Designing a nanobody against flavin mononucleotide-binding protein

Target sequence: MITNLKDNECIHLLANNYVGQLSYIYIERPFIVPMTYFFDKKNSIVGYSEEGHKTKAMRNYRKVSLQVSEKADSNTCNSVLVHGIYEELAGSVAKKYLHDFTEGIKAIILKKEHRDLHCISDFSNKRTQKKIPIVFRITVDEMTGKKITNESL

Starting nanobody, numbered sequentially rather than by an antibody scheme: QVQLQESGGGLVQAGDSLRLSCTTSGSTDGVSLTGWFRQAPGEEREFGASINRSGTTYYADSVKGRFTISRDNAKNTVYLQMNSLKAEDTAVYYCAALVDLPGGPLSVKIYWGQGTQVTVSS

Predicted starting complex, target first:
């Protein structure tokens, strides 16, 4: 059975996760990649990235989507879809947002992953920190959610 | 390396209060987040509360309003004040520290204490 999530359930799901599927458009083709993110519980989704294909694509066409799902229990899956606008940040704003990103995600990691962290899902880090990354924000335009309950078995 | 020592566990009656302490030693400069978990017999380990370097606190819904996490930086100690204890709070309580590593903003490692038993009798 599929039902809609309430707005506060969407906010809760987005705020308690840190990995989603980012969709962006490049020359009329959709791309979908995993993304490590932090949601501020209002309207901003923060990420960071090295310069590359997706940042160039999103700089040129700023309408993006983020999908996040989770298993609520053995019979229930929840999913949120965000439509939003990509914006690169600079200067002191970028530093503040990156700080909030790292502190917020660390708290979620401790809460959810309470085991050895050899395999943390940091899809933003490419193994080196020799360059200052691009810090960006996705401003939420629309947020919708679905609940899927499996009542067989 | 980081070592964690819990203390303050014991046997108490329902309705009582208890304060747990977690003292961190070793290379403590990299500790960015310290928290408390608990594990009842036959259950998975459950997040309780955490506090970051700037003093921001995070709580699980099951303990919000009854438990308070705090820190004394001079003593490298994080406290969990547990009020209005119930039988279902009976568990081994573990301290955990999240330590920053080189290699990126989310490059971290978690260190665990040995645990301290809290038993709440009816």
């Amino acid at each position: 059975m599929i039902t809609n999530l309430k707005d506060n359930e969407c906010i809760h799901l987005l705020a308690n996760n840190y990995v989603g599927q980012l969709s962006y458009i490049y020359i009329e083709r959709p791309f979908i990649v995993p993304m490590t993110y932090f949601f501020d519980k209002k309207n901003s989704i923060v990420g960071y990235s090295e310069e590359g294909h997706k940042t160039k694509a999103m700089r040129n066409y700023r309408k993006v989507s983020l999908q996040v799902s989770e298993k609520a229990d053995s019979n229930t899956c929840n999913s949120v879809l965000v439509h939003g606008i990509y914006e690169e940040l600079a200067g002191s704003v970028a530093k503040k947002y990156l700080h909030d990103f790292t502190e917020g995600i660390k708290a979620i990691i401790l809460k959810k992953e309470h085991r050895d962290l050899h395999c943390i899902s940091d899809f933003s880090n490419k193994r080196t920190q020799k360059k200052i990354p691009i810090v960006f924000r996705i401003t939420v335009d629309e947020m919708t959610g679905k609940k899927i309950t499996n009542e067989s078995l | 390396q980081v070592q964690l020592q819990e203390s303050g566990g014991g046997l108490v009656q329902a309705g009582d209060s208890l304060r747990l302490s977690c003292t961190t030693s070793g290379s403590t400069d990299g500790v960015s987040l310290t928290g408390w978990f608990r594990q009842a017999p036959g259950e998975e380990r459950e997040f309780g509360a955490s506090i970051n370097r700037s003093g921001t606190t995070y709580y699980a819904d099951s303990v919000k309003g009854r438990f308070t996490i705090s820190r004394d930086n001079a003593k490298n100690t994080v406290y969990l004040q547990m009020n209005s204890l119930k039988a279902e709070d009976t568990a081994v309580y573990y301290c955990a520290a999240l330590v920053d590593l080189p290699g990126g903003p989310l490059s971290v490692k978690i260190y665990w204490g040995q645990g301290t038993q809290v038993t709440v009798s009816s």

All structures and effects on binding described here are computed, not measured.

1. The first variant changes V to Y at position 108 and I to F at position 110, both in CDR3. Its predicted binding strength seems far lower than for the starting design. The original side chains rest against the target's I120 and L110, respectively, but the variant finds no reliable binding position. Two rings may be too bulky here, and the starting design remains the current lead.

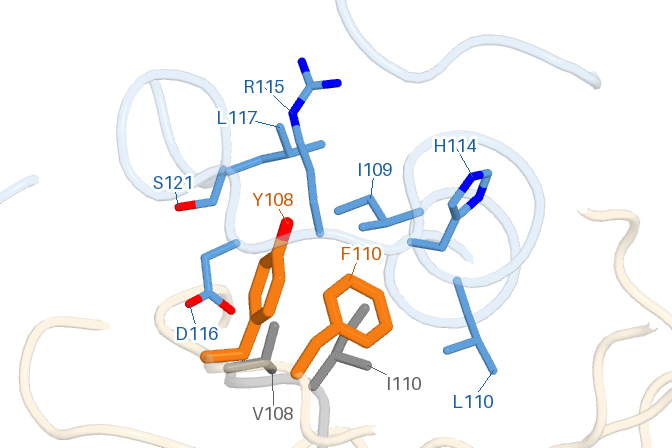
Binder edits V to Y at 108 and I to F at 110 near target I109, L110 and H114, with old side chains gray, new ones orange and target residues blue. These views use one predicted model apiece and draw its polar contacts as dashes; only those that persist from model to model count as bonds in the text.

2. After L to D at position 33, Y to N at 58, G to E at 103 and I to F at 110, the binder is predicted to bind about as before. F110 reaches target I109, L110, H114 and R115, and makes a backbone hydrogen bond to D116. Meanwhile, binder positions 33 and 58 give up their packing on target A107, and position 103 loses its backbone bond to target N125. Gains and losses may cancel, and the edits are not kept. Evidently a ring can fit at 110.

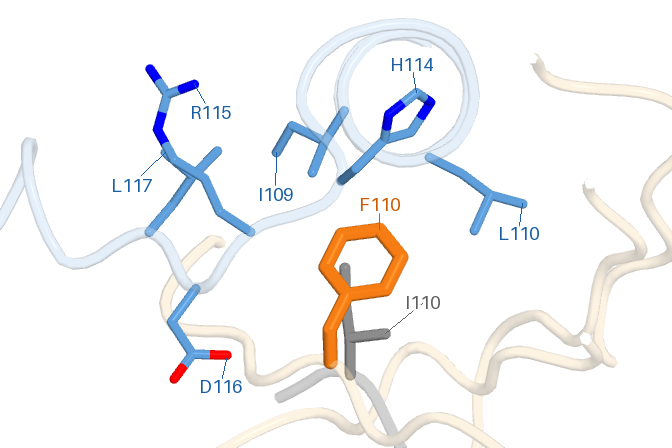
I to F at binder position 110, beside target I109, L110, H114 and R115.

3. There is reason to expect that L to M at position 33, G to A at 35, Y to H at 58 and G to R at 104 make binding much weaker. No dependable complex emerges. In the current lead, CDR1 residue L33 lies against target A107 and L110, while G35 grazes L110. Replacing glycines can crowd an interface or restrict a backbone, but no single cause is isolated.

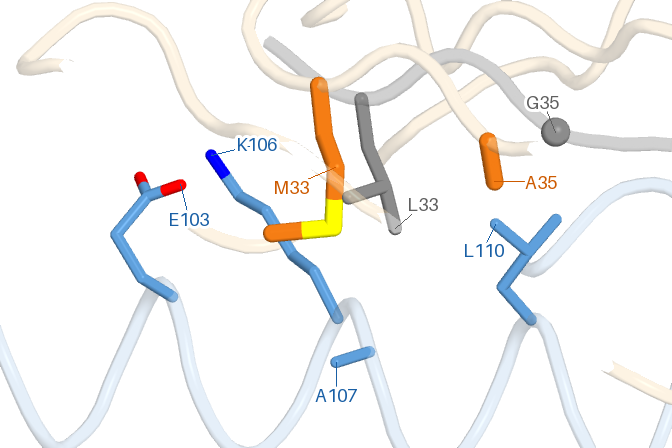
L to M at 33 and G to A at 35, near target A107 and L110.

4. Introduced together, Y to V at position 58, D to Y at 100, G to L at 104 and I to Y at 110 give a predicted affinity that is severely compromised. The model cannot place this binder with confidence. The edits remove the charge behind D100's salt bridge to target K106 and enlarge three CDR3 residues, which may overfill the interface.

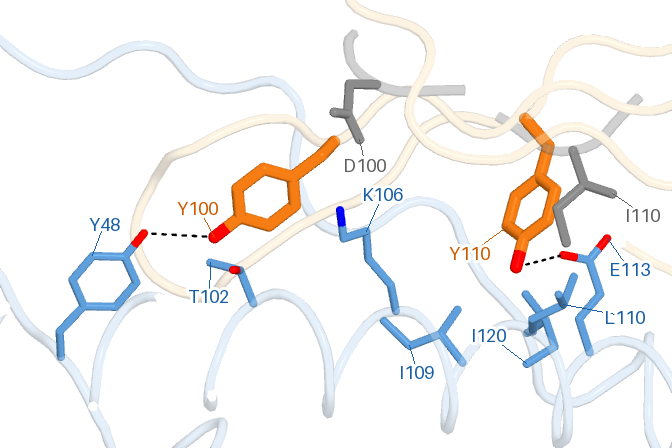
I to Y at 110 and D to Y at 100, near target K106, I109 and L110.

5. From what the model says, L to E at position 33, N to G at 52 and Y to F at 58 likely diminish binding greatly. The docking becomes uncertain. Glycine cannot supply the side-chain hydrogen bonding that CDR2 residue N52 offers target E103, and glutamate brings charge to a nonpolar contact. Charge alone is a doubtful explanation, since variant 2 tolerates aspartate at 33.

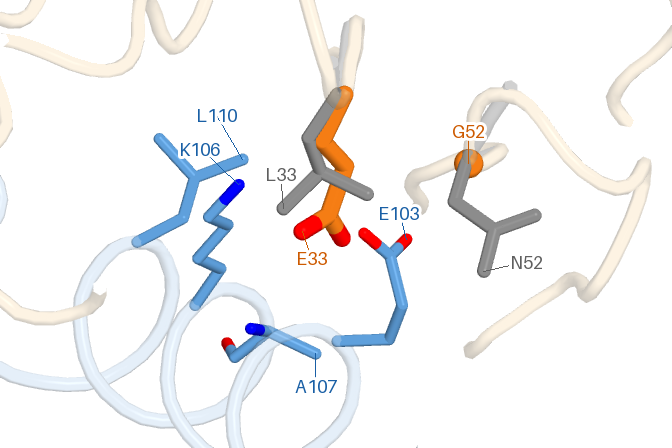
L to E at 33 and N to G at 52, overlaid on the earlier pose near target E103, A107 and L110.

6. With G to Q at position 35 and I to A at 110, predicted binding seems far weaker than for the current lead. Both original residues face target L110, and the variant has no settled orientation. Glutamine may not fit where glycine sits, while alanine offers less hydrophobic surface than isoleucine.

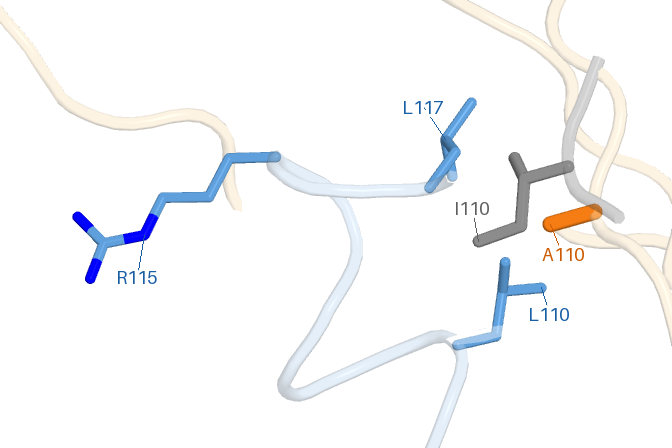
I to A at binder position 110, near target L110, R115 and L117.

7. After Y to G at position 58 and D to N at 100, the binder is predicted to bind more tightly. Position 58 loses its contact with target A107, and the salt bridge from position 100 to target K106 becomes a hydrogen bond. The contacts do not explain the gain, though a neutral amide may cost less to desolvate than a carboxylate. This variant becomes the current lead.

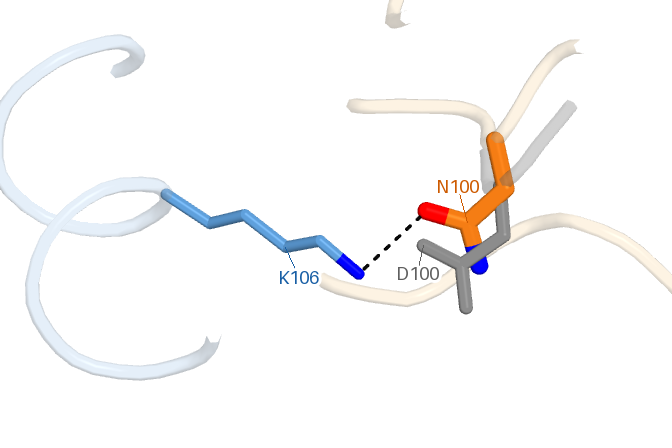
D to N at 100, beside target K106.

8. There is reason to expect that S to R at position 32, L to I at 33, G to K at 104 and V to R at 108 weaken binding sharply. No credible arrangement is found. In the current lead, S32 brushes target K106 and V108 leans on target I109. Long, positive side chains may suit neither a neighboring lysine nor a hydrophobic contact.

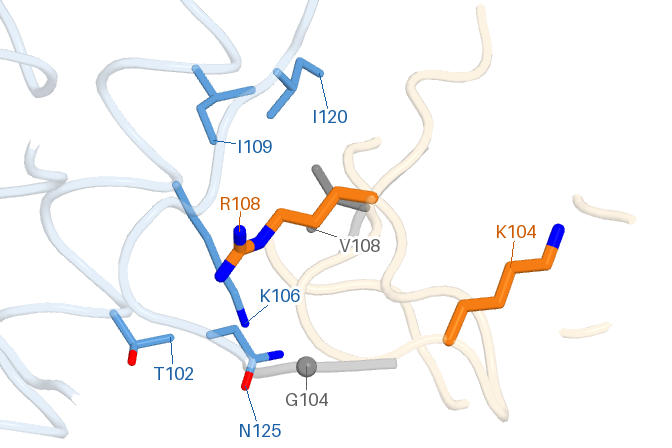
V to R at 108 and G to K at 104, overlaid on the earlier pose near target K106, I109 and N125.

9. N to K at position 52 and G to S at 103 give a modelled affinity that is badly compromised. The original residues hydrogen-bond to target E103 and, through the backbone, N125, whereas the variant cannot be placed reliably. Lysine complements glutamate in charge but may be too long here. Glycine at 103 is not indispensable, as variant 2 shows.

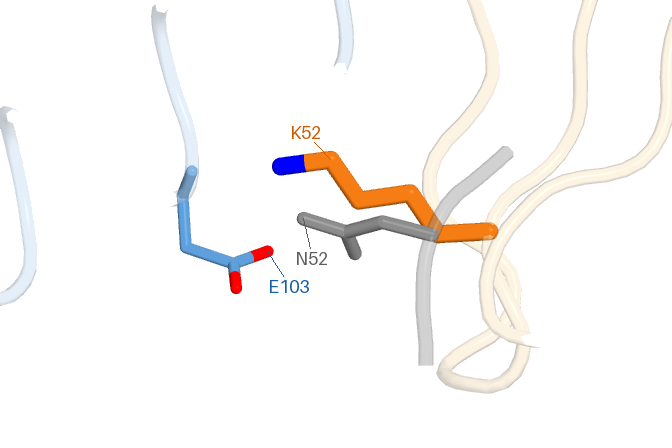
N to K at 52, beside target E103.

10. According to the model, S to F at position 32, T to D at 34, N to Y at 100 and G to R at 103 likely reduce binding drastically. The complex is left undefined. Binder residues S32 and N100 both border target K106, and replacing them with rings may crowd the lysine and spoil its hydrogen bond.

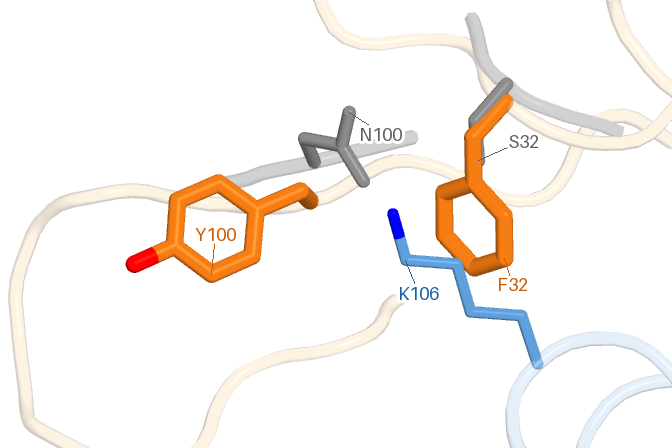
S to F at 32 and N to Y at 100, overlaid on the earlier pose beside target K106.

11. For T to N at position 34, S to G at 54 and P to L at 105, predicted binding strength seems higher than for the current lead. Position 34 still skims target L110, and 54 still has no steady partner. Leucine at 105 keeps proline's packing on target Y48 but not on T102. The contacts offer no clear reason, although releasing proline's backbone constraint might help CDR3 settle. All three edits carry forward.

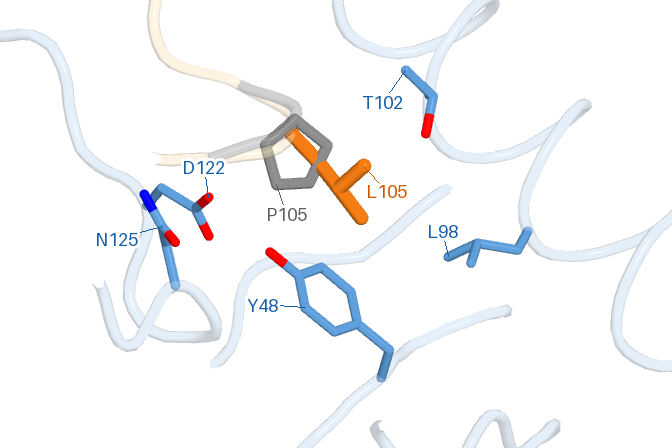
P to L at 105, near target Y48 and T102.

12. After L to I at position 98 and G to R at 103, the binder is expected to bind far more loosely. The current lead's L98 nestles against target K106, I109 and L110, but the variant gives no trustworthy structure. Isoleucine branches nearer the backbone and may fit poorly, or the arginine, also present in variant 10, may be responsible.

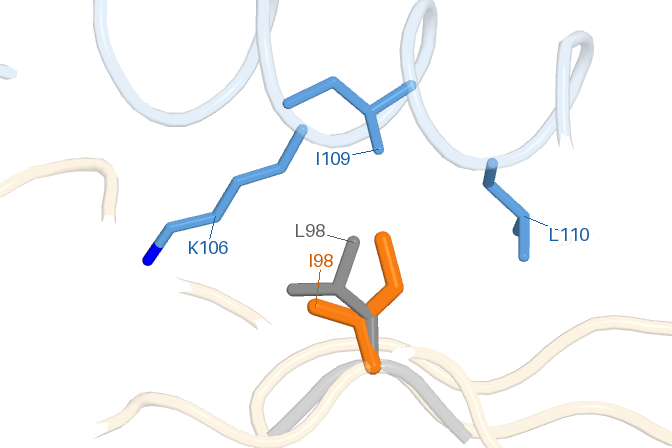
L to I at binder position 98, beside target K106, I109 and L110.

13. A to L at position 96, G to R at 103 and I to L at 110 are expected to make binding much weaker. Positions 96 and 110 both adjoin target L110 in the current lead, and reshaping them may disturb that fit, as no convincing complex forms. Arginine at 103 recurs, but is never tested alone.

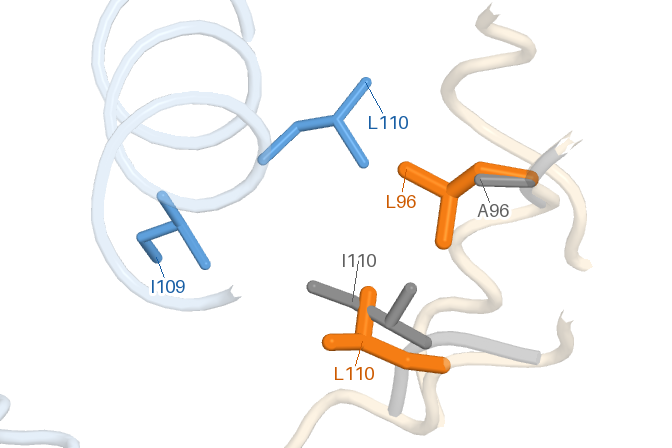
I to L at 110 and A to L at 96, overlaid on the earlier pose near target I109 and L110.

14. Together, S to A at position 32, L to V at 33, N to T at 52 and G to D at 58 give a predicted affinity that is improved. V33 adds target K106 to the contacts with A107 and L110. T52 keeps the hydrogen bond to target E103 and also packs against it, while D58 forms a salt bridge with target K111. Binder G54 and L105 gain backbone bonds to target E103 and K106, respectively, though CDR3 loses some packing. Compact side chains and complementary charge plausibly share the credit, and this becomes the current lead.

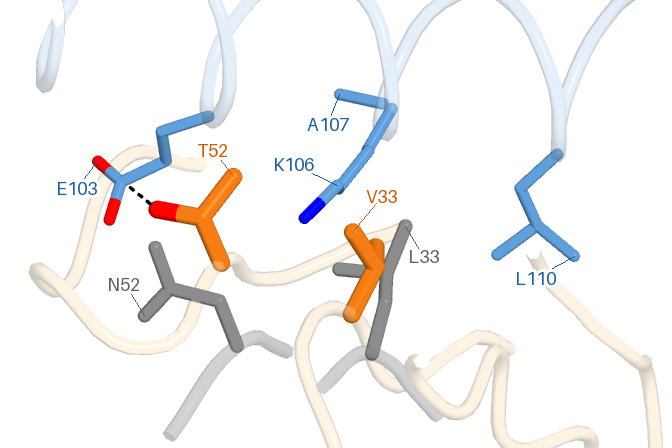
L to V at 33 and N to T at 52, near target E103, K106, A107 and L110.

15. From what the model says, A to E at position 32, V to E at 33, L to Y at 105 and L to I at 106 likely diminish binding severely. The binder's placement becomes unclear. Its L105 had rested on target Y48 and T102, and its L106 on target I105, K106, I109 and D122. Reshaping both leucines while adding two charges to CDR1 may undo too much packing.

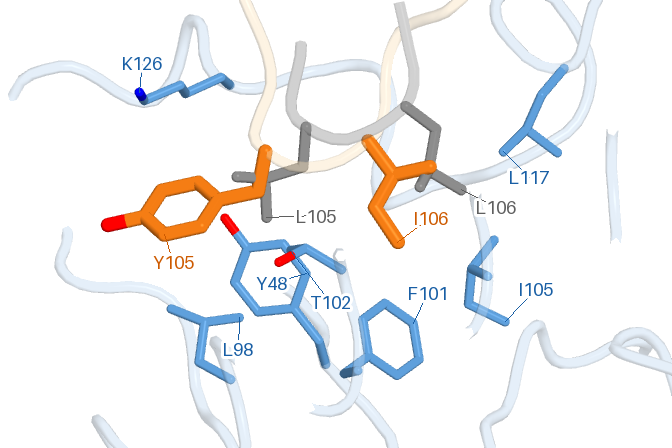
L to I at 106 and L to Y at 105, near target Y48, T102 and I105.

16. With D to E at position 58, L to T at 98 and G to A at 104, predicted binding seems far weaker than for the current lead. E58 forms salt bridges with target K41 and K111, but T98 retains only target L110, losing K106 and I109. The binder shifts, and framework residues E44 and R45 lose their bonds to target R115. An extra salt bridge apparently cannot offset these losses.

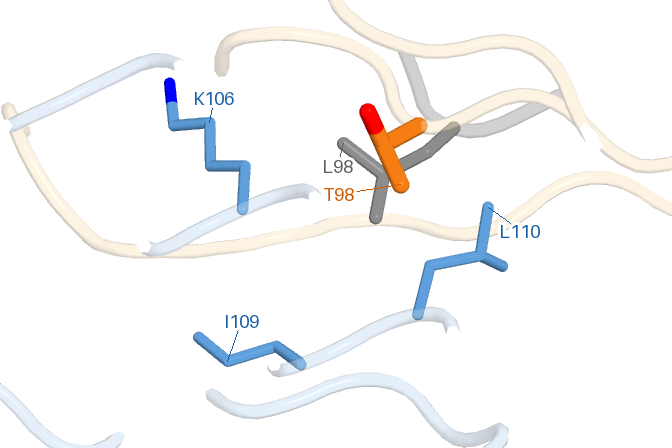
L to T at binder position 98, beside target K106, I109 and L110.

17. After R to M at position 53, G to H at 104 and L to D at 105, the binder is predicted to bind much more loosely. M53 and H104 make only glancing contacts. D105 keeps the backbone bond to target K106 but no longer packs on Y48 or T102, suggesting that a short, charged side chain suits this spot poorly. Binder R45 also loses its bond to target R115, and binder L106 its contact with D122.

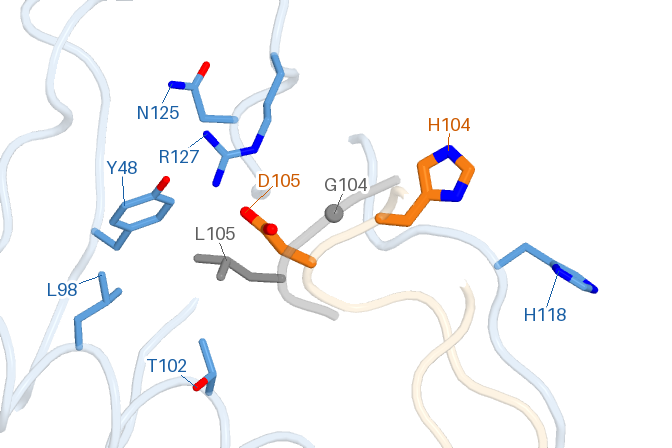
L to D at 105 and G to H at 104, near target Y48, T102 and H118.

18. There is reason to expect that G to T at position 35, D to G at 58, L to E at 105 and L to F at 106 make binding far weaker. No well-defined complex results. The edits remove the salt bridge to target K111 and replace both leucines, one with a charge and one with a ring. Earlier leads carry glycine at 58, so the other edits seem likelier causes.

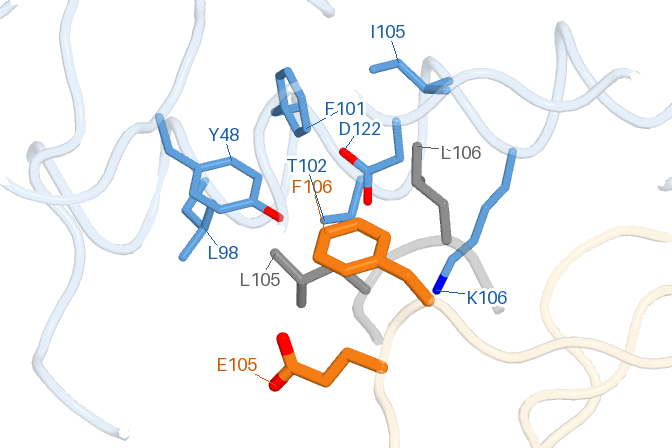
L to F at 106 and L to E at 105, overlaid on the earlier pose near target Y48, T102 and I105.

The best design is variant 14, which also carries the edits of variant 11 and the asparagine at 100 from variant 7. It has a confidently modelled interface and is predicted to bind far better than the starting design.

Final sequence: QVQLQESGGGLVQAGDSLRLSCTTSGSTDGVAVNGWFRQAPGEEREFGASITRGGTTDYADSVKGRFTISRDNAKNTVYLQMNSLKAEDTAVYYCAALVNLPGGLLSVKIYWGQGTQVTVSS

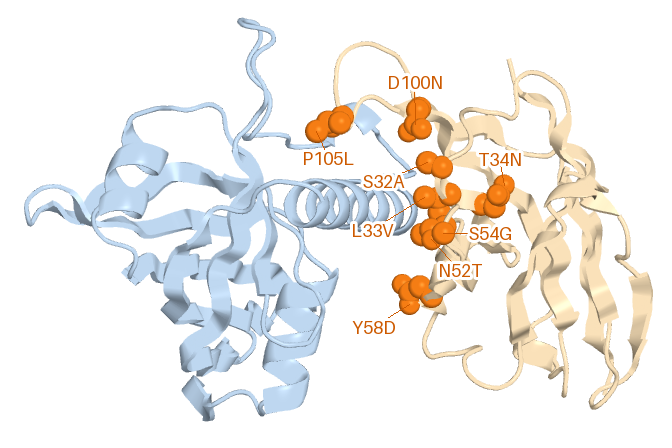
The final complex, with the target pale blue, the binder pale orange and side chains that differ from the start as orange spheres.

The predictions favor a binder that covers the target's helical face around K106, A107, I109 and L110 with medium-sized nonpolar side chains, here V33, L98, L106 and I110, supported by framework F37. Binder L105 extends this packing to target Y48 and T102. Polar partners surround it: a short hydrogen-bonding residue at 52 for target E103, an amide at 100 for K106, aspartate at 58 for K111, and framework E44 and R45 for R115.

The predictions disfavor acidic residues at binder position 105, tyrosine at 100, arginine at 103, replacing the leucines at 98 and 106, and enlarging the glycines at 35 and 104. Because every variant combines edits, these preferences are inferences about individual positions.